The target was protein phosphatase PhpP from Streptococcus pneumoniae.

Target sequence: MEISLLTDVGQKRTNNQDYVNHYVNRAGRTMIILADGMGGHRAGNIASEMAVTDLGVAWVDTQIDTVNEVREWFAHYLEIENQKIHQLGQDEAYRGMGTTLEVLAIIDNQAIYAHIGDSRIGLIRGEEYHQLTSDHSLVNELLKAGQLTPEEAEAHPQKNIITQSIGQKDEIQPDFGTVILESGDYLLLDSDGLTNMISGSEIRDIVTSDIPLADKTETLVRFANNAGGLDNITVALVSMNEEDAE

Starting minibinder sequence: GPRVRVEIPIPLATPERNADLARDFREAGHTIVEQPDGRVLLVKTVATDKRDPDVMDDMYALRLALKLVRAQ

In silico complex, binder last:
Amino acid sequence: MEISLLTDVGQKRTNNQDYVNHYVNRAGRTMIILADGMGGHRAGNIASEMAVTDLGVAWVDTQIDTVNEVREWFAHYLEIENQKIHQLGQDEAYRGMGTTLEVLAIIDNQAIYAHIGDSRIGLIRGEEYHQLTSDHSLVNELLKAGQLTPEEAEAHPQKNIITQSIGQKDEIQPDFGTVILESGDYLLLDSDGLTNMISGSEIRDIVTSDIPLADKTETLVRFANNAGGLDNITVALVSMNEEDAE
Amino acid sequence: GPRVRVEIPIPLATPERNADLARDFREAGHTIVEQPDGRVLLVKTVATDKRDPDVMDDMYALRLALKLVRAQ
């Protein structure tokens, strides 16, 4: 298993409120965490860095080694982090403080993930890109509830209005999932600065190209910047080899 | 920062029920638009930029609006 992380401020923003890191626990299990911060001034970058660091440091101290233990850990620690960041957001200096969160742990041949917000986790297998997560957006909420048709959702003028994040007043409702990994699979975690600029087919073409993993992440960021770079761009790319899939 | 108007459809029911819902929501202080086809839309104005300090309050208002619409 190989991992490449990259974050870039983009072409239009003056500061980067995204944060990404990876951590290994006492059982040798890797966790990758990506956050897209929100709120005015420095609130967003404090929230994103705090969420990633708090969860990562907590993970490092565990001996968690099973899918069920990871799922229980996610359910417990995500709500703790939500309440912590919400409390900090009560200070006027941090008004609007919050962050999206993508958390992914790898246990043998399985990826277990938790998702809140509009950042994404995807699987690249063969010549296909599959978004594993569903964006917590107004349009998607209305579509799932049958209050918009697929045609109305596609034509909606405001596809980027987010409905959940870490730091919200009420209890979060994260999405959880698992996927069985195969040799040659890639997992991609990204903020919307990537996916608002380049398509899933462009992502697939870059990720499946015959170049080093670090060059893949660099090319993803470069393509997003060339397409406009409207927001902070953050990626984490995981390459599964034959030994990891065992 | 920049703000936009978003519309949350209320599930269709009888014209009488829709009119009652629109009145009740207006009395509770919500903005309602009634469409010619009988649809009733709950309207909110929200920040479009995640860096707007109002973003978390706007998201909360949307979640409350979605809960209100779904309870109908």
């Amino acid at each position: 298993m190989e991992i490449s992380l990259l974050t870039d401020v983009g072409q239009k923003r003056t500061n980067n409120q995204d944060y990404v890191n990876h951590y290994v626990n006492r059982a040798g299990r890797t966790m990758i965490i990506l956050a897209d911060g929100m709120g005015g001034h420095r609130a967003g970058n404090i929230a994103s860095e705090m969420a990633v660091t708090d969860l990562g440091v907590a993970w490092v101290d565990t001996q968690i080694d099973t899918v069920n233990e990871v799922r229980e850990w996610f359910a417990h620690y995500l709500e703790i982090e939500n309440q912590k960041i919400h409390q900090l957001g009560q200070d006027e200096a941090y008004r609007g403080m919050g962050t999206t969160l993508e958390v992914l742990a790898i246990i043998d041949n399985q990826a277990i993930y938790a998702h809140i917000g509009d950042s994404r986790i995807g699987l690249i297998r063969g010549e296909e890109y599959h978004q594993l997560t569903s964006d917590h957006s107004l349009v998607n909420e209305l579509l799932k509830a049958g209050q918009l048709t697929p045609e109305e959702a596609e034509a909606h003028p405001q596809k980027n209005i987010i409905t959940q994040s870490i730091g919200q007043k009420d209890e979060i409702q994260p999405d959880f999932g698992t996927v069985i990994l195969e040799s040659g699979d890639y997992l991609l975690l990204d903020s919307d600065g990537l996916t608002n600029m380049i398509s899933g087919s462009e992502i697939r073409d870059i990720v499946t190209s015959d170049i080093p993993l670090a060059d893949k992440t660099e090319t993803l960021v470069r393509f997003a910047n060339n397409a406009g770079g409207l927001d902070n761009i953050t990626v984490a790319l995981v390459s599964m080899n034959e030994e990891d899939a065992e | 920062g920049p703000r936009v108007r978003v519309e949350i459809p209320i599930p269709l029911a009888t014209p009488e029920r829709n009119a009652d819902l629109a009145r009740d929501f207006r009395e509770a202080g919500h903005t309602i638009v009634e469409q010619p086809d009988g649809r009733v839309l709950l309207v909110k104005t929200v920040a479009t930029d995640k860096r707007d300090p109002d973003v978390m309050d706007d998201m909360y208002a949307l979640r409350l609006a979605l809960k209100l619409v779904r309870a109908q």

Binding was never measured; every structure and outcome described here is a computed prediction.

## Mutant 1

With P11T, K50Y, M56V and M59L, the binder ranked far worse than the starting sequence, which remained the working design. In a binder loop, K50 had formed salt bridges with the target's D36, D118 and D192. Tyrosine replaced these with hydrogen bonds to the target backbone at N160 and I162. In binder helix 3, V56 and L59 reached less of the target than the longer methionines had, while T11 in strand 1 leaned more closely on target Q147. Removing a positive charge from an acidic pocket was a plausible cause, although no substitution was tested alone.

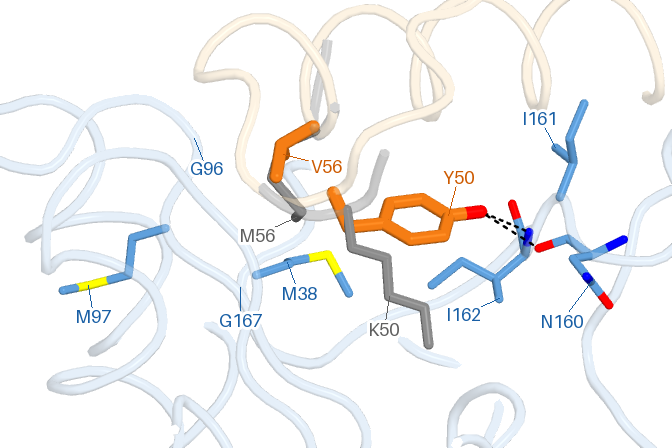
K50Y and M56V near target M38, G96, N160 and I162, with old side chains gray, new ones orange and target residues blue. These views use one predicted model apiece and draw its polar contacts as dashes; the text counts only contacts that most of the models share.

## Mutant 2

I8W, D49Q and R70N decreased predicted affinity and were discarded. The neutral amides gave up the salt bridges from binder D49 to target R13 and from binder R70 to target E141. In strand 1, W8 lay against target L138 and L142, but binder V6 and P9 lost their hold on those residues. The bulky ring may have displaced its neighbors.

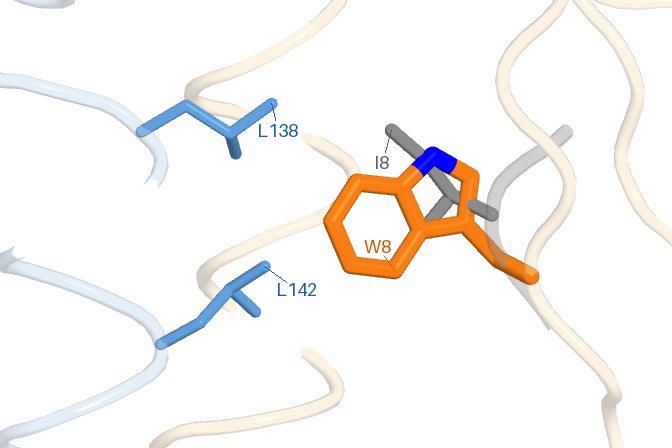
I8W beside target L138 and L142, with the old binder superimposed on the new pose.

## Mutant 3

The pair P15A and T31S ranked better, giving a new working design. Neither position, in helix 1 and strand 2 respectively, made lasting contact with the target. Elsewhere, binder L66 exchanged target L138 for T163, binder V69 reached target Q147, and binder P9 left target L142. The benefit may have come indirectly, through the seating of helix 3.

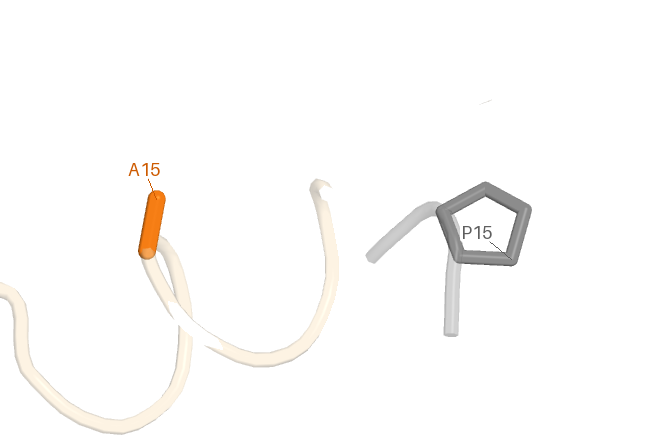
P15A, with the old binder superimposed on the new pose and no target residue close enough to draw.

## Mutant 4

Adding A19P, G38D and T45V was predicted to boost binding slightly, and all three were kept. They lay away from the target, in helix 2, a loop and strand 3. Valine generally suits a strand, but the unchanged contacts offered no explanation for the small gain.

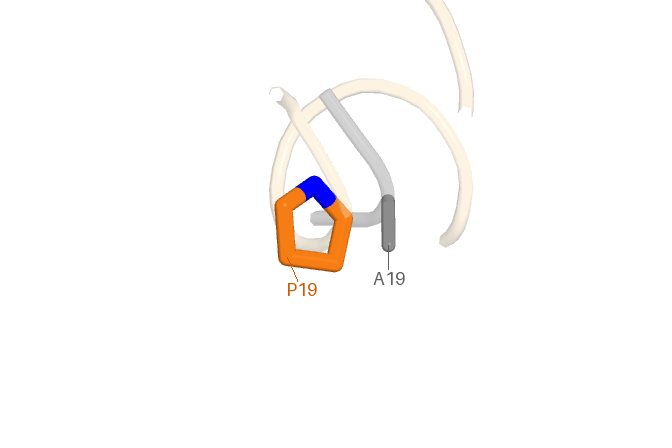
A19P, with no target residue in range.

## Mutant 5

V6I, R51Q and R70K left the ranking about the same and were not adopted. The binder's loop residue R51 had hydrogen-bonded to target N15 and N232, while lying near the like charge of target R13. Glutamine shed both those bonds and the repulsion, perhaps an even trade. Binder K70 preserved the salt bridge to target E141, and the larger I6 reached target I161 as well as L138.

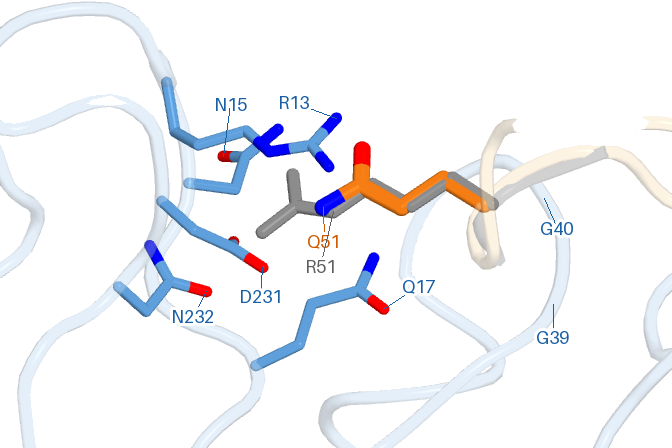
R51Q among target R13, N15, Q17, G40 and N232.

## Mutant 6

The mutant carrying P9N, R51Y and L62F underperformed the working design by a wide margin in silico and was dropped. Binder Y51 rested against target R13, Q17, M38 and G39 but lacked arginine's hydrogen bonds, including the backbone link to target G40. In helix 3, F62 extended to target I161, while binder V6 lost target L138 and binder D49 lost target R13. Binder N9 kept the backbone bond to target Q147. Crowding by the new rings or loss of proline's rigidity could have contributed.

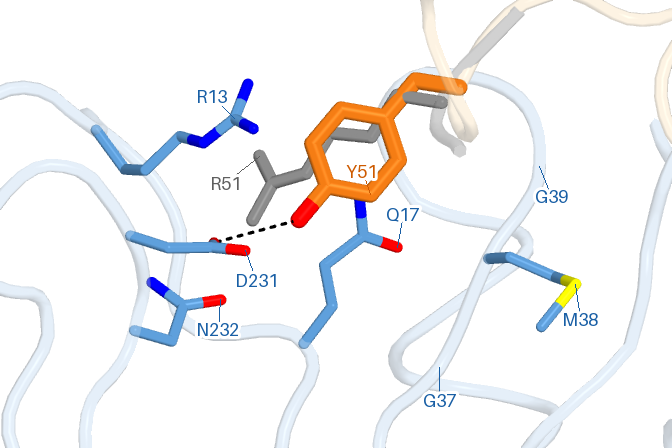
R51Y against target R13, Q17, M38 and G39.

## Mutant 7

Together, P9Q, Y60Q and V69T were predicted to diminish binding, so the working design stood. In helix 3, Y60 had lain against target K169 and D170, and V69 against target Q147; their replacements only grazed these residues. Binder Q9 retained the backbone bond to target Q147 and added packing there. Looser helix contacts might explain the decline, as might a more flexible strand without P9.

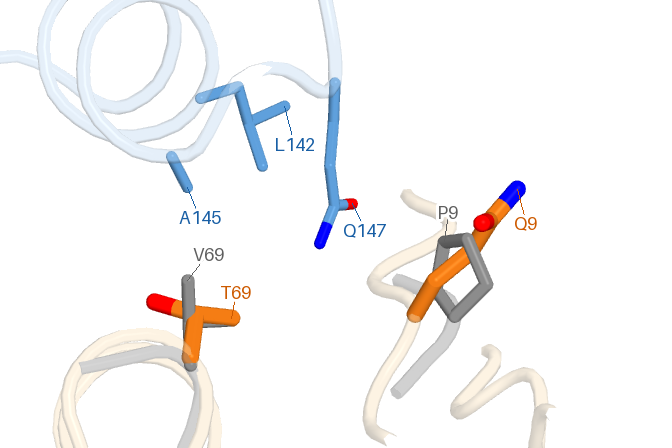
V69T and P9Q near target L142, A145 and Q147.

## Mutant 8

Predicted affinity held about steady with L21I and D37G, and neither was retained. These positions, in helix 2 and a loop, stayed clear of the target. Binder V55 lost its contact with target G96 at no evident cost.

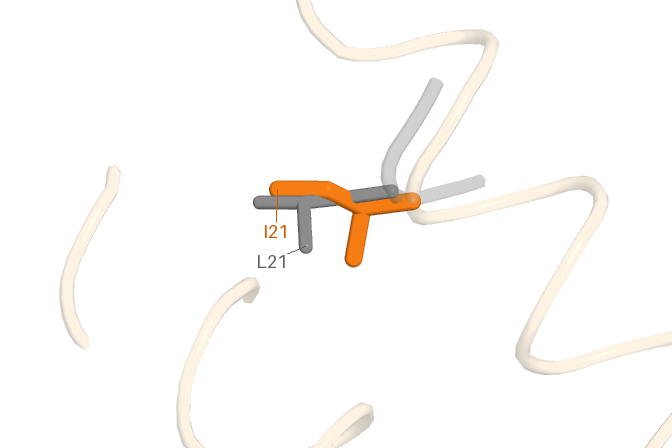
L21I, too far from the target for any of its residues to appear.

## Mutant 9

T14V, H30A, R39M and L41K produced a mutant that was superior by the score and became the working design. The sites lay in helix 1, a loop and strand 3, and none engaged the target before or after. The only new contact joined binder I8 to target Q147. An effect on the binder's own fold was possible, but no single substitution could be credited.

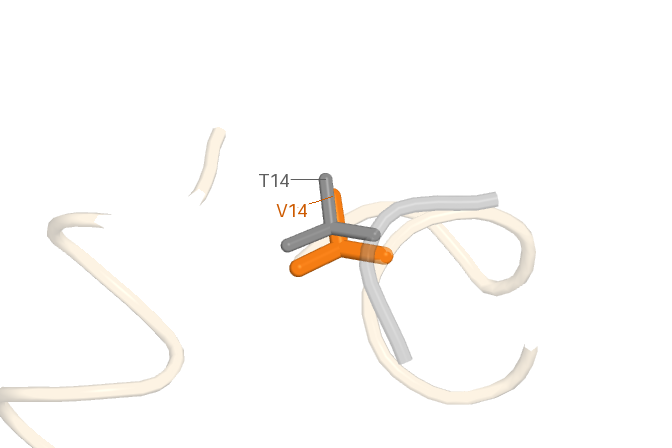
T14V, with no target residue nearby.

## Mutant 10

The reversions V14T, S31T, M39R and K41L ranked about level with the working design, which was left as it was. All were outside the interface, although binder M56 gained target M38 and binder R70 lost its salt bridge to target E141. H30A alone survived from the preceding set, hinting that it mattered, but the simultaneous reversion at position 31 clouded that comparison.

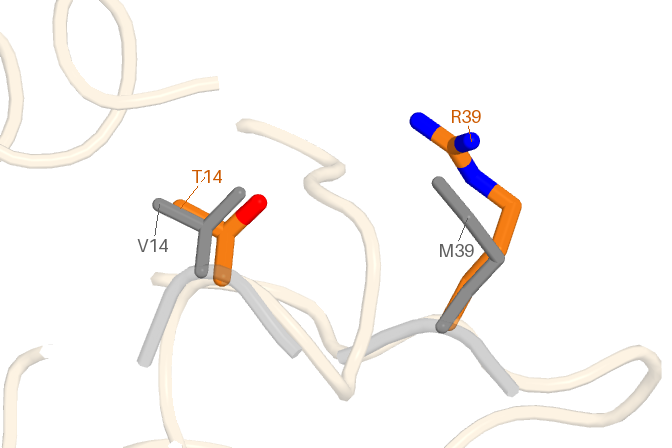
V14T and M39R, with no target residue close enough to show.

## Mutant 11

M56L and R70Y, both in helix 3, made little difference in silico and were set aside. Leucine stayed against target G96, exchanging G167 and Q168 for M97 and G98. Tyrosine replaced the salt bridge to target E141 with hydrogen bonds and also touched target A145. At both sites, the new contacts seemed able to stand in for the old.

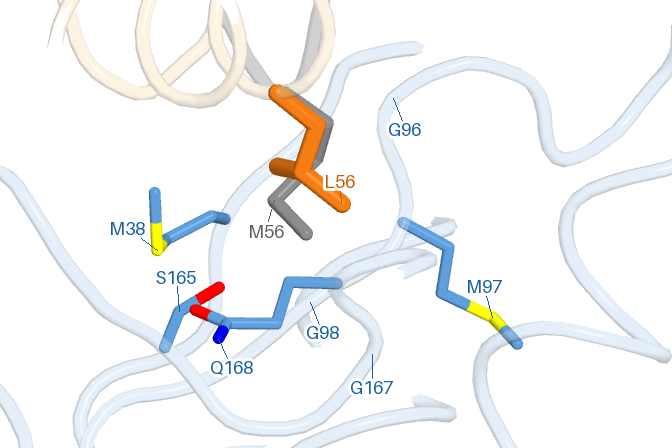
M56L among target G96, M97, G98, G167 and Q168.

## Mutant 12

With M39R, K50R and R51D, predicted affinity was essentially unchanged, and the working design stayed. Binder K50 had been paired with target D36; arginine instead bridged to target D118 and D192, keeping a positive charge in the acidic pocket. Binder D51 lost the bonds to target N15 and N232 but bonded to Q17 and the G39 backbone, preserving the G40 link. The bridge from binder D49 to target R13 disappeared, and binder position 39 remained out of contact. In this setting, position 51 tolerated even a charge reversal.

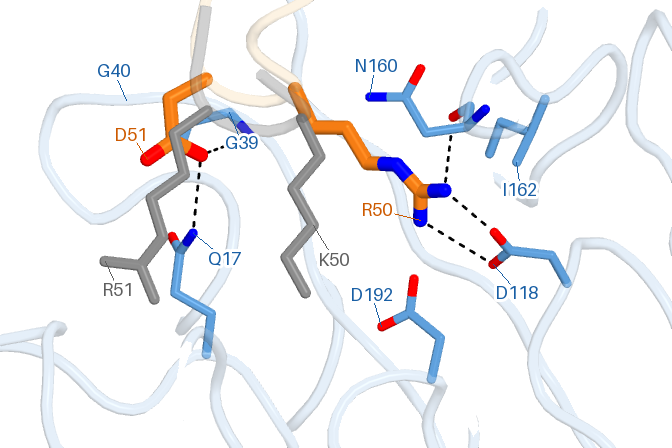
K50R and R51D with target Q17, G39, G40, D118 and D192.

## Mutant 13

R5E, L21I, M39R and K41L ranked far worse and were rejected. None of the replaced residues had steadily touched the target, and the mutant could not be placed reliably, so contacts gave no explanation. The last three substitutions had appeared in mutants that held their rank. Suspicion therefore fell on R5E, a charge reversal in strand 1 that may have disturbed the fold, though a combined effect remained possible.

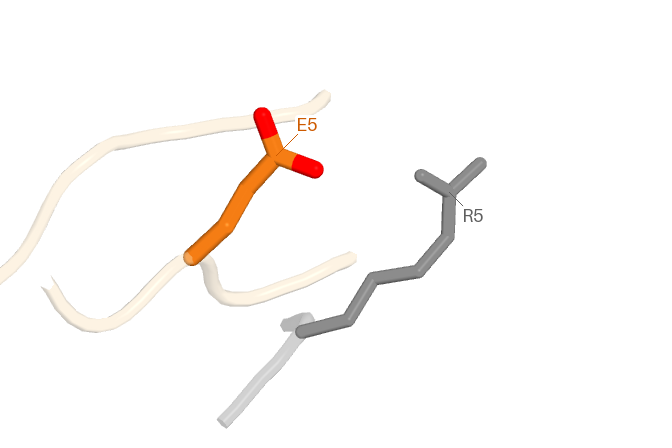
R5E, with no target residue within drawing distance.

## Mutant 14

The combination E34P, K50R, R51D and L62I was comparable to the working design by the score and was not carried forward. Binder R50 again paired with target D118 and D192, and binder D51 again bonded to target Q17, G39 and G40. In helix 3, I62 only brushed the target, as leucine had, while P34 in strand 2 stayed apart from it. Contacts from binder I8 and Q72 to target Q147 vanished without a clear penalty.

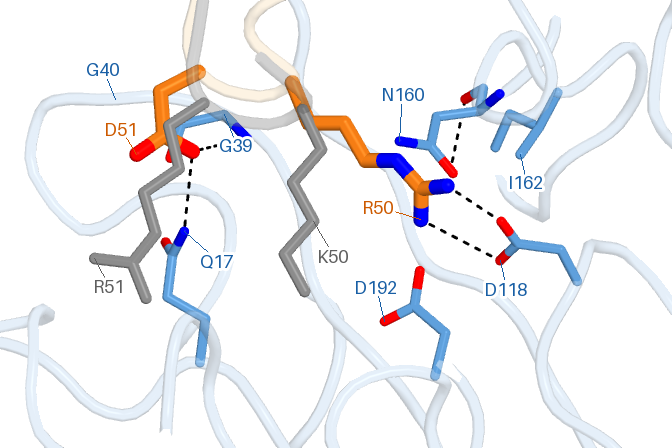
K50R and R51D beside target Q17, D118, N160, I162 and D192.

## Mutant 15

The loop substitutions R51Y, D52H and P53Y ranked about the same and were not kept. Binder Y51 held the backbone link to target G40 and hydrogen-bonded to N232. Binder Y53 lay against target G40, H41 and R95, bonding to H41, whereas binder H52 made no lasting contact. R51Y was thus tolerable here, suggesting that the decline of mutant 6 depended on its accompanying substitutions.

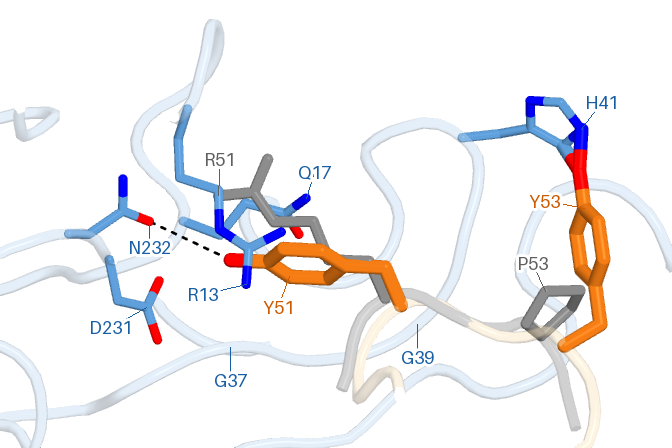
R51Y and P53Y near target R13, Q17, H41 and N232.

## Mutant 16

D57E and R63N in helix 3 were predicted to leave binding much as it was, and neither was adopted. The longer E57 formed a salt bridge with target R95. The shorter N63 kept a hydrogen bond to the backbone of target T163 but lost arginine's links to target Q168 and D170. The gain may have offset the loss.

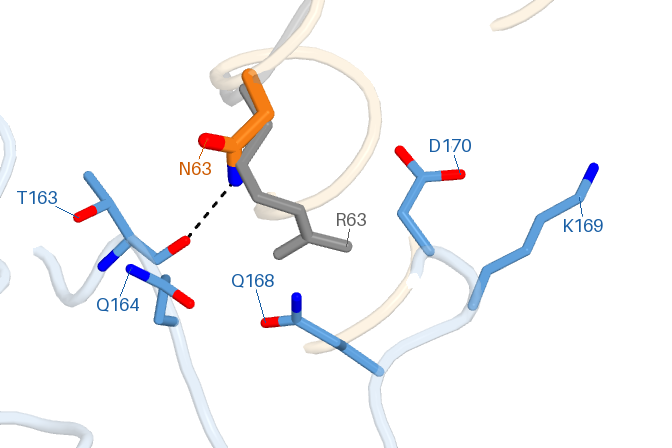
R63N beside target T163, Q168 and D170.

## Mutant 17

A mutant with P53E and M56N roughly matched the working design in silico and did not replace it. Binder E53 traded a backbone hydrogen bond for a salt bridge with target R95. Binder N56 bonded to target S165 and the backbone of G96 and M97, suggesting that exposed backbone made this site hospitable to a polar side chain. The backbone link between binder R51 and target G40 was lost.

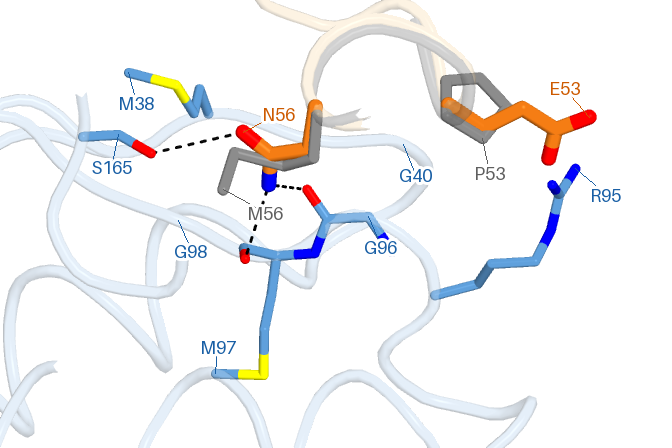
M56N and P53E near target R95, G96, M97 and S165.

## Mutant 18

D24E and R51Q scarcely moved predicted affinity, so the working design was retained. Binder Q51 gave up the bonds to target N15 and N232 but hydrogen-bonded to target R13, where arginine had faced a like charge. E24 in helix 2 remained off the interface. As in mutant 5, glutamine appeared to be a fair exchange.

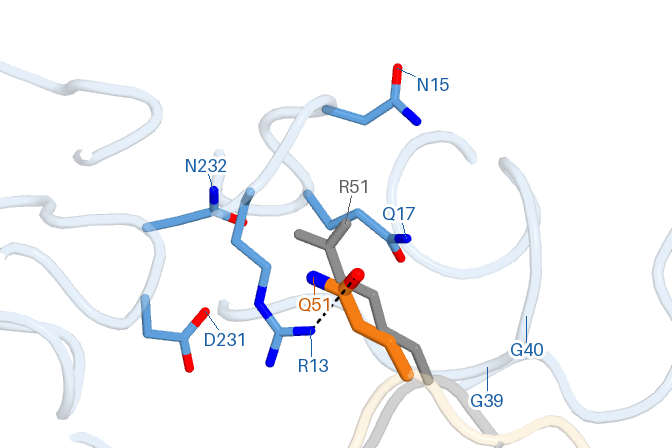
R51Q beside target R13, N15, Q17 and N232.

## Mutant 19

V55L, M59I and Y60R, all in helix 3, ranked on a par with the working design and were not taken up. The larger L55 reached target M38 and I162, while I59 kept target I162 and T163 but lost Q164 and S165. Binder R60 brought a like charge close to target K169, and binder R63 lost its hydrogen bonds to target T163 and Q168. Added packing at position 55 may have balanced these losses.

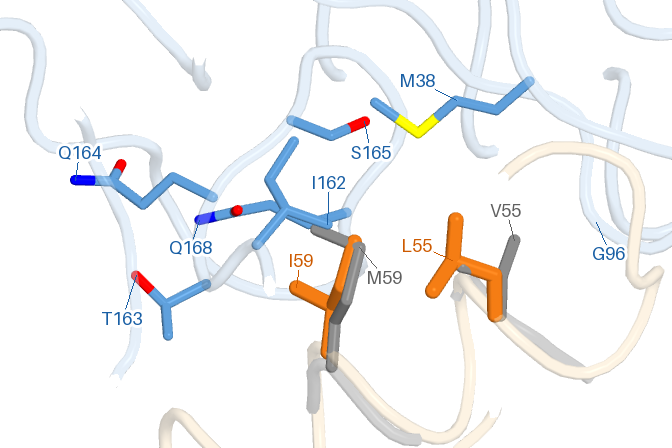
M59I and V55L against target M38, I162, T163, Q164 and S165.

## What the predictions favored

The best design was mutant 9, which ranked far better than the start and had a confidently predicted interface. It carried T14V, P15A, A19P, H30A, T31S, G38D, R39M, L41K and T45V.

Final sequence: GPRVRVEIPIPLAVAERNPDLARDFREAGASIVEQPDDMVKLVKVVATDKRDPDVMDDMYALRLALKLVRAQ

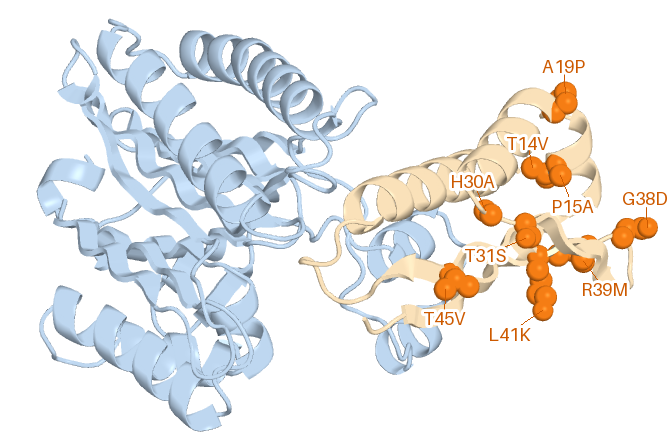
The final complex, with the target pale blue, the binder pale orange and side chains that differ from the start shown as orange spheres.

Every retained substitution lay outside the interface. The predictions thus favored preserving the binding face while adjusting the scaffold behind it. Because substitutions came in groups, the preferences at individual positions remained inferences.

In the binder's loop, the predictions favored lysine or arginine at position 50, facing the acidic pocket of target D36, D118 and D192, with a backbone bond to target G39. Position 51 accepted varied side chains capable of hydrogen bonding, although tyrosine held its rank in only one of two settings.

Along helix 3, the favored design placed acidic D54 opposite target R95, hydrophobic M59 against target I162 and T163, and hydrophobic L66 against target L138 and L142. Binder Y60 covered target K169 and D170, and binder V69 met target Q147. Position 56 accepted methionine, leucine or asparagine. Binder R63 and R70 paired with target D170 and E141, though neutral replacements that kept hydrogen bonds to the target were tolerated. In strand 1, V6 and I8 supplied modest aliphatic side chains for target L138 and L142, and P9 bonded through its backbone to target Q147.

The predictions disfavored combinations that removed the positive charge at binder position 50, put bulky rings at 8 or 62, replaced P9, thinned the packing at both 60 and 69, or reversed the charge of R5.